# Side-chain edits in a minibinder against a Lactobacillus DUF4143 protein

The target, a DUF4143 domain-containing protein from Lactobacillus, had the sequence: MNGILESLLMYEAKPYDIHGREIVRSNSKYYVVDPGLRQLLLPDYQEDYGHIIENIVYLELKRRYLNVYVGQTSKLEVDFVALNNRNETRYFQVALTTLDENVLARELRPLKEIRDSYPKYLLTMDTFNKDANYDGIQKKNILDWLLEKD

The starting minibinder had the sequence: MSLEELREQKRQLISLIIDLILDIPEVKRNHGDSERGKERIKQLIALIEVLVERLEEVEKEIKRAEREQ

The predicted pose of the binder on its target:
């Protein structure tokens, strides 16, 4: 399969320096256009369920926003930075579950490093504390978020 | 149940949960906003929530077992 066909089947999520507000030269992440095609594109795919959940969120963000990047602070990575057509920014961390307190802390830490007041979200599948707010970081259930009406 | 068996149950639950989440776009593509489509999505959501509740129980059991080591 040549590079033209691969570019039709994959999105590139470029790295974005949050503090400098610019695309940077580091490794991109790649997400499939249709997760149902993952077996065709990645026949030796190992079970990376964290990446699969990220892919689901990435596709929904691409539907809602003009640009979607992988964010960077000076020390940490933010799963997604989404910009609308007015360059208004939204930040997202994605986890399957945050029942483990250490996991919750690790997911929140990159968002806490962001100094601006744009909205910051923690998206999980948790059935508990579905509407929690952690010092301005709003938790949302992924299914509720995916099914939100405009 | 051993810690190793609990961790395997966790992996299996996660795999199943993800497969069901991926069914939602297929239902929307096949049925759109029809009543049948809405009913199928509600059924998927209910099943996913049951599985996530079980996953949360398994996580608690894993934490208990780790403390006992």
């Amino acid at each position: 399969m040549n590079g033209i066909l691969e570019s039709l089947l994959m999105y590139e999520a470029k790295p974005y320096d949050i503090h400098g507000r610019e695309i940077v030269r580091s490794n991109s992440k790649y997400y499939v256009v249709d997760p149902g095609l993952r077996q065709l594109l990645l026949p030796d795919y190992q079970e990376d369920y964290g990446h699969i959940i990220e892919n689901i969120v990435y596709l929904e963000l691409k539907r809602r926003y003009l640009n979607v990047y992988v964010g960077q602070t000076s020390k940490l990575e933010v799963d997604f930075v989404a910009l609308n057509n007015r360059n208004e920014t939204r930040y997202f961390q994605v986890a399957l579950t945050t029942l483990d307190e250490n996991v919750l802390a690790r997911e929140l830490r990159p968002l806490k490093e962001i100094r601006d007041s744009y909205p910051k979200y923690l998206l999980t599948m948790d059935t508990f504390n579905k509407d929690a707010n952690y010092d301005g970081i709003q938790k949302k259930n992924i299914l509720d978020w995916l099914l939100e009406k405009d | 149940m051993s810690l190793e068996e609990l961790r395997e149950q966790k992996r299996q639950l996660i795999s199943l949960i993800i497969d069901l989440i991926l069914d939602i776009p297929e239902v929307k593509r096949n049925h759109g906003d029809s009543e049948r489509g809405k009913e199928r999505i509600k059924q998927l959501i209910a099943l996913i929530e049951v599985l996530v509740e079980r996953l949360e129980e398994v996580e608690k059991e894993i934490k208990r077992a780790e403390r006992e080591q």

The site combined a largely hydrophobic helical surface, including target P35, Y49, I52, I53, I56, L143 and L147, with loops at L96 to D100 and M125 to K130. The binder lay across it with two helices. All structures and outcomes here came from computation, not from an assay. Each design was made from, and compared with, the best one so far, called the reference.

## 1. Design with E49A

With E49A, predicted affinity fell sharply. Binder E49, in helix 2, had only grazed target T127 and K130, yet the alanine variant could not be placed reliably on the target. Such light contacts did not explain so large a loss.

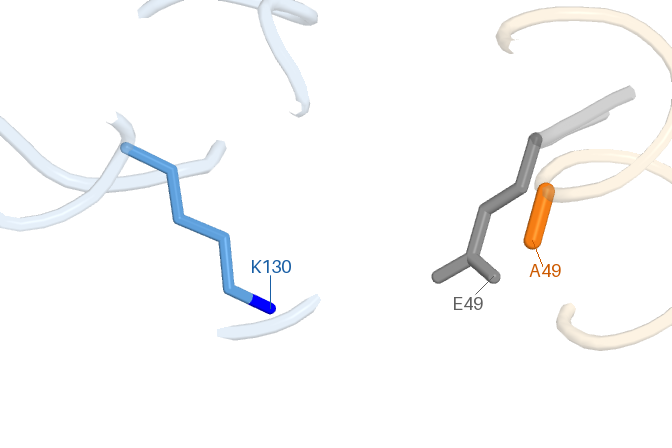
E49A near target K130, with the old side chain gray, the new one orange and target residues blue. Dashes in these pictures mark polar contacts in a single prediction; only those that persist from model to model count as bonds in the text.

## 2. Design with L22M

Predicted affinity after L22M stood below that of the reference. Both residues packed from helix 1 against target P35 and I56. The contacts thus offered no clear cause, although branched leucine may have fitted this hydrophobic patch better than flexible methionine.

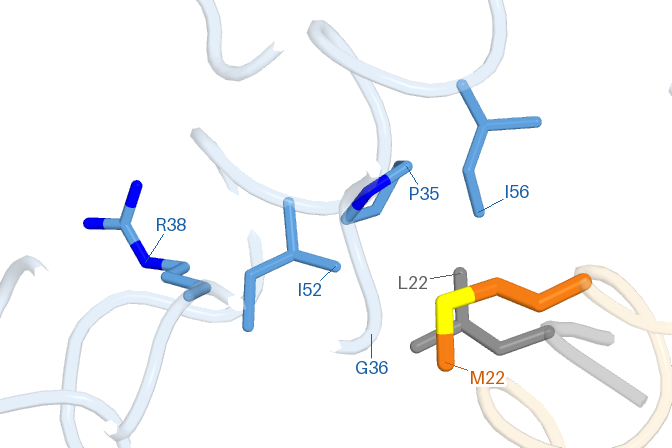
L22M with target P35, G36, R38, I52 and I56.

## 3. Design with I14V and L55V

I14V and L55V were modelled together and appeared to impair binding severely. Binder I14 in helix 1 had packed against target Y49 and L96, and binder L55 in helix 2 against the same L96. No dependable complex emerged. Shortening both probably left L96 poorly covered, but neither edit was tested alone.

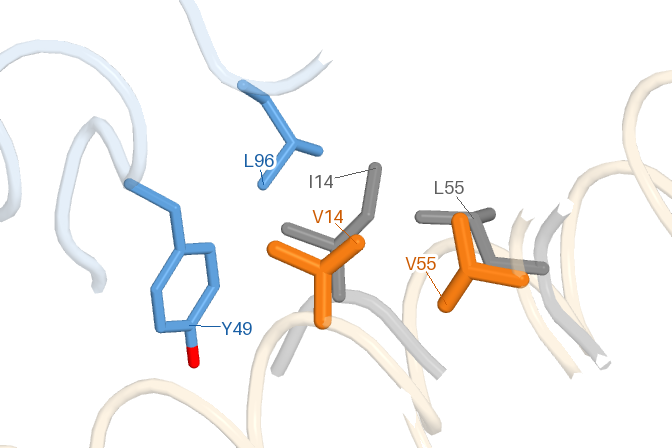
I14V and L55V with target Y49 and L96.

## 4. Design with D19T

When the binder carried D19T, predicted affinity held steady. Threonine gave up a salt bridge from helix 1 to target R38 and made no lasting contact. Binder L22 gained packing on target G36, while binder S15 lost its packing on Y49. The salt bridge seemed dispensable, and the reference was kept.

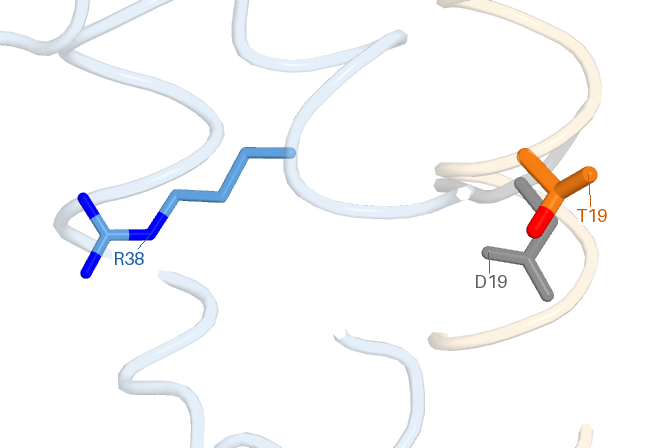
D19T beside target R38.

## 5. Design with I21T

After I21T, computed affinity stood above that of the reference. Isoleucine in helix 1 had packed against target I56 and M125, whereas threonine touched only I56. A smaller side chain may have relieved crowding, though the contacts did not establish this. I21T was carried forward.

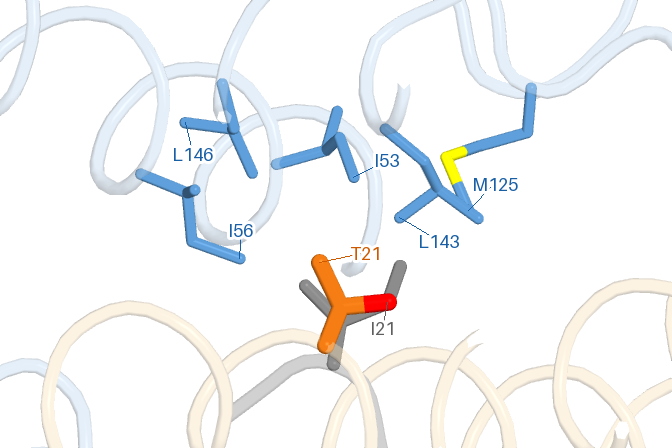
I21T among target I53, I56, M125, L143 and L146.

## 6. Design with E56P

In the model, E56P weakened binding. Despite lying near the like charge of target D126, binder E56 in helix 2 had hydrogen-bonded to the side chain and backbone of T127 and packed against F128. Proline, which cannot make these bonds and tends to distort helices, merely brushed target L99. Binder E49 gained packing on T127, but binder K60 and K63 lost theirs on L99 and D100.

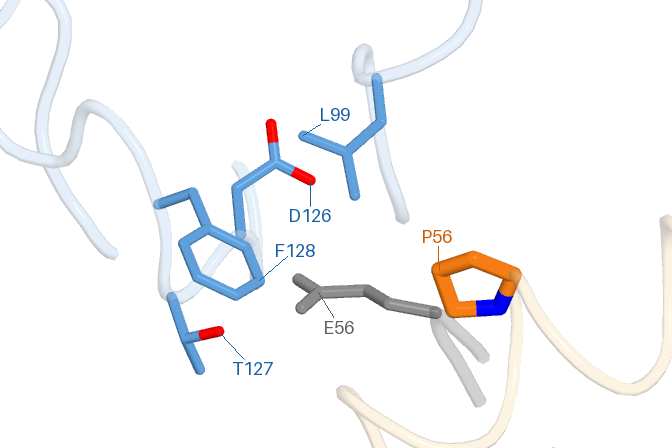
E56P with target L99, D126, T127 and F128.

## 7. Design with K60E

With K60E in place, predicted affinity dropped. Glutamate in helix 2 still packed against target L99, but binder K63 lost its packing and salt bridge with D100, and binder S15 its packing on Y49. A negative charge may have been unwelcome near the loop bearing the acidic D100.

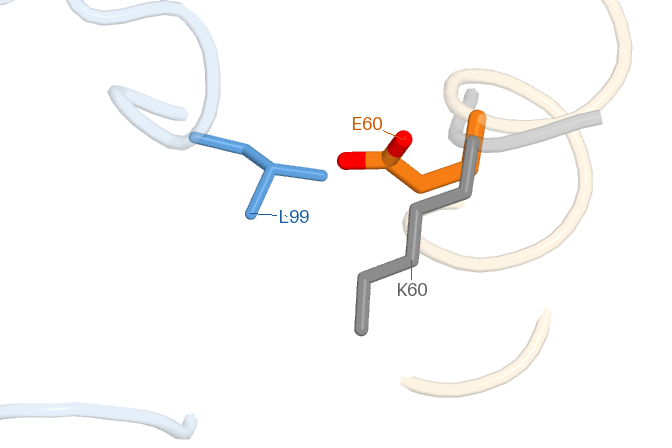
K60E against target L99.

## 8. Design with R11K and I24R

Predicted affinity after R11K and I24R stood far below that of the reference. Both sat at the interface margin in helix 1, binder R11 grazing target Y49 and binder I24 grazing L143 and L147. The variant found no trustworthy placement. A long, charged arginine beside those leucines was a plausible cause, although the edits were not separated.

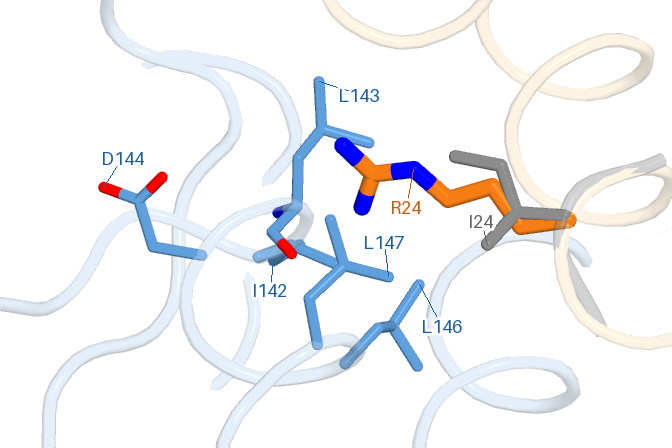
I24R laid onto the earlier design's pose, with target I142, L143, D144, L146 and L147.

## 9. Design with E56K

The edit modelled next, E56K, appeared to impair binding greatly, and the binder's position became uncertain. Reversing this helix 2 charge might have been expected to suit target D126. However, lysine cannot accept hydrogen bonds as glutamate does, which suggested that the bonds to T127 mattered more than the nearby repulsion.

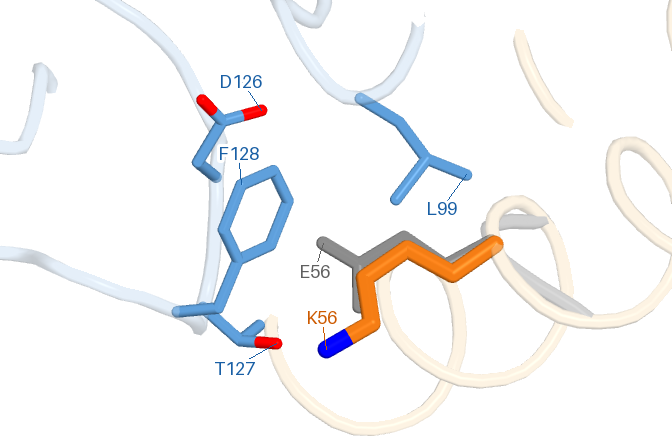
E56K laid onto the earlier design's pose, with target L99, D126, T127 and F128.

## 10. Design with R11K and E59I

When the binder carried R11K and E59I, predicted affinity rose markedly. K11 in helix 1 skimmed target Y49, as arginine had. In helix 2, E59 had scarcely reached target T97 and L99, whereas I59 packed against L99, and binder E56 gained packing on T127. Hydrophobic cover for L99 was the likeliest explanation, though E59I was never tested alone. Both edits were carried forward.

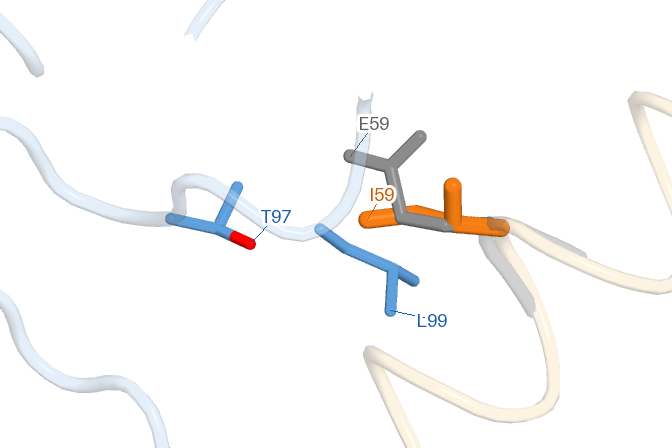
E59I with target T97 and L99.

## 11. Design with E49T

Computed affinity after E49T stood level with that of the reference, which was retained. Binder E49 in helix 2 had by now formed a salt bridge with target K130, while threonine only brushed T127. The charge therefore seemed unnecessary here. The earlier loss with alanine may have reflected its smaller, nonpolar side chain or the different background.

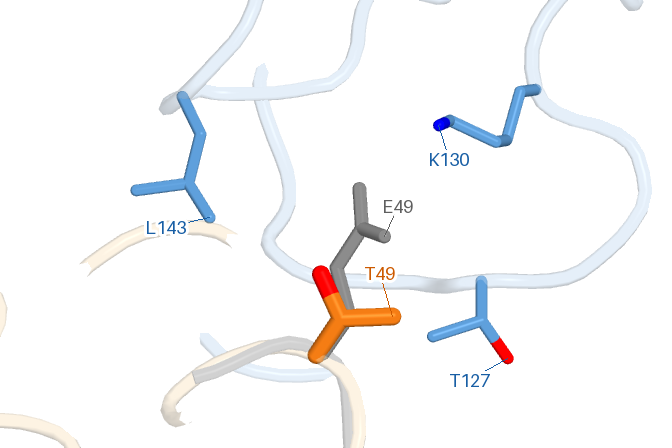
E49T with target T127, K130 and L143.

## 12. Design with I41W

As modelled, I41W impaired binding. Tryptophan in helix 2 packed against target L147, as isoleucine had, and binder I24 gained contact with L146. The contacts did not account for the decline, but the bulky ring may have fitted this edge less well.

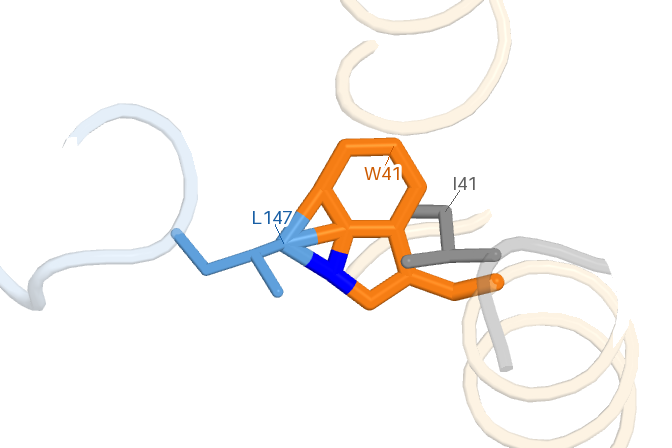
I41W against target L147.

## 13. Design with K60R

With K60R, predicted affinity held steady, and the reference stayed. Arginine preserved both the positive charge and the packing from helix 2 against target L99. Binder K63 lost its salt bridge to D100 without evident cost, suggesting that this loss alone had not explained the K60E result.

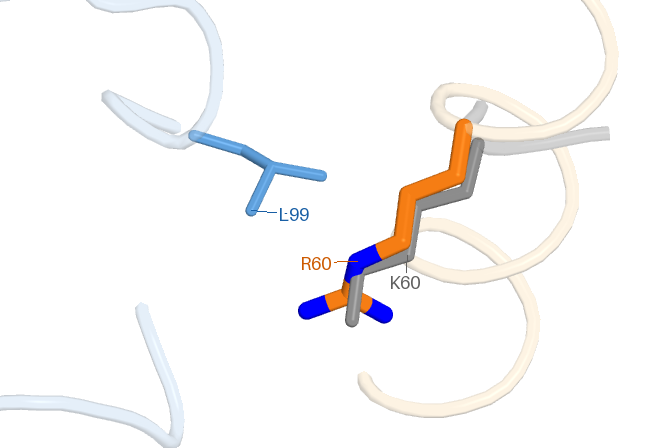
K60R against target L99.

## 14. Design with E49D and E56N

After E49D and E56N, computed affinity stood well below that of the reference. Both edits shortened helix 2 side chains. D49 exchanged the salt bridge with target K130 for packing on T127. N56 kept contact with L99 but lost F128 and both the packing and hydrogen bonds at T127. Binder E53 also left T127, while binder T21 gained target L143. Earlier results pointed toward position 56, but neither edit was isolated.

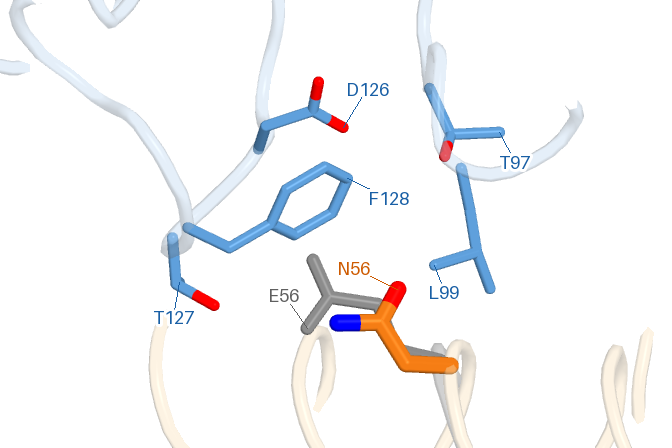
E56N with target T97, L99, D126, T127 and F128.

## 15. Design with K63M

Modelling K63M indicated weaker binding. Near the end of helix 2, lysine had formed a salt bridge with target D100, against which methionine could only pack. Farther away, binder K28 lost a hydrogen bond to the L146 backbone and moved away from the like-charged target R63. Since K60R had shed the same bridge harmlessly, the cause may have included this distant shift or a nonpolar group meeting D100.

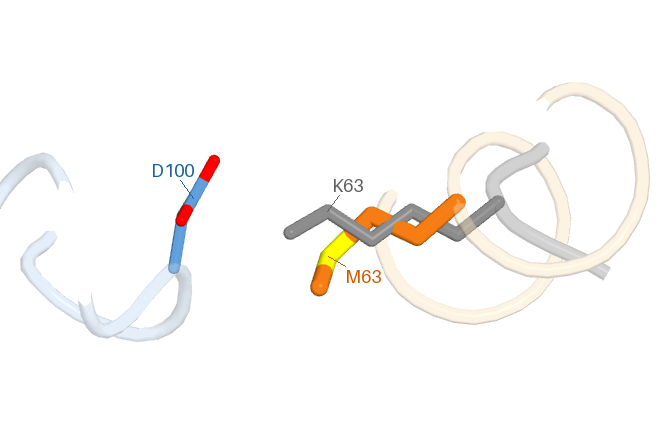
K63M beside target D100.

## 16. Design with I24V

When the binder carried I24V, predicted affinity rose. Isoleucine in helix 1 had only grazed target L143 and L147, whereas valine packed against L146 and L147. Binder K28 also gained a hydrogen bond to the backbone of target E148. The shorter side chain may have let the helix settle closer. I24V was carried forward.

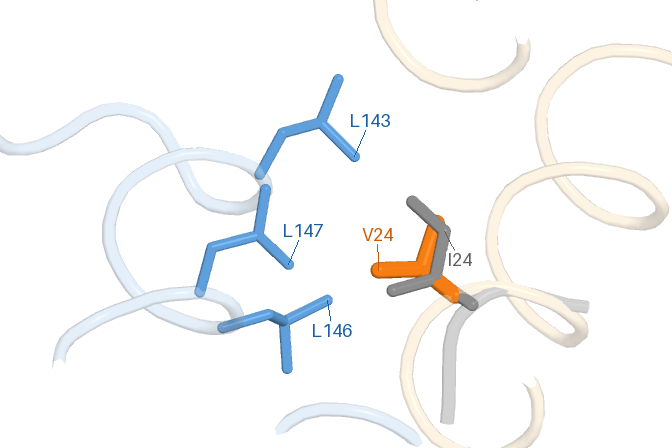
I24V with target L143, L146 and L147.

## 17. Design with E35P

Predicted affinity after E35P stood level with that of the reference, which was kept. Neither residue contacted the target consistently. The position lay near the start of helix 2, where proline is often tolerated.

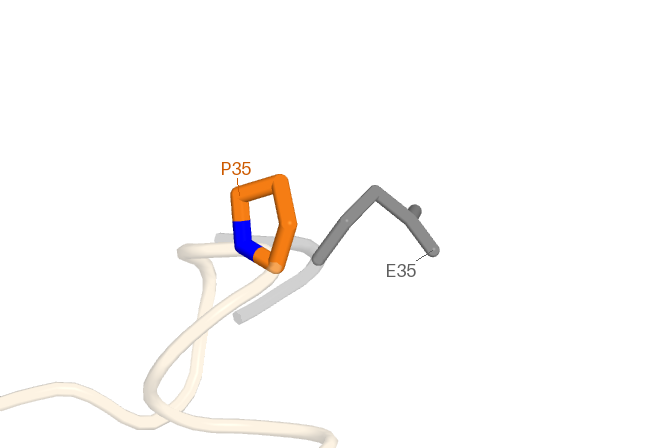
E35P, with no target residue close enough to be drawn.

## What the predictions favored

The best binder was design 16, which carried R11K, I21T, I24V and E59I. Its interface was confidently modelled, and it was predicted to bind far better than the starting design.

Its sequence was: MSLEELREQKKQLISLIIDLTLDVPEVKRNHGDSERGKERIKQLIALIEVLVERLEEVIKEIKRAEREQ

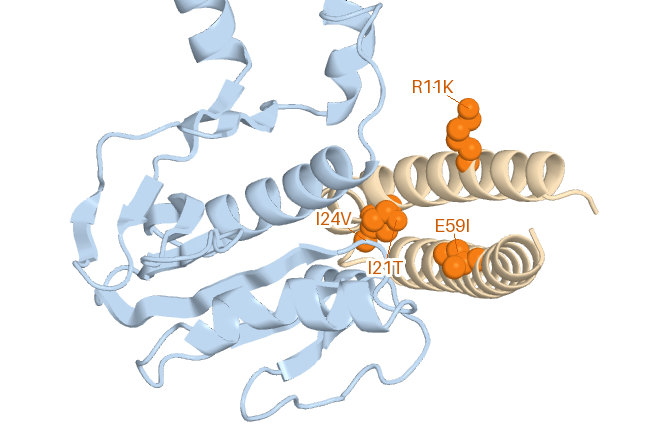
The final complex, with the target pale blue, the binder pale orange and side chains differing from the start as orange spheres.

The predictions favored closely fitted aliphatic side chains over the hydrophobic surface. Binder I14, I18 and L22 covered target Y49, L96, I52, I53, P35 and I56, while binder I41, I45 and I48 covered L143 and L147, and V52 met M125 and T127. Smaller residues were preferred at binder positions 21 and 24, threonine against target I56 and valine against L146 and L147.

At the loops, the models favored glutamate at binder position 56 for hydrogen bonding to target T127, lysine or arginine at 60, lysine at 63 opposite D100, and probably isoleucine at 59 over L99. The salt bridges from binder positions 19 and 49 appeared optional, with threonine tolerated at each.

The predictions argued against replacing binder E56, and against alanine at 49, glutamate at 60, methionine at 22 or 63 and tryptophan at 41. On the evidence of paired edits only, they also disfavored arginine at 24 and shortening positions 14 and 55 together.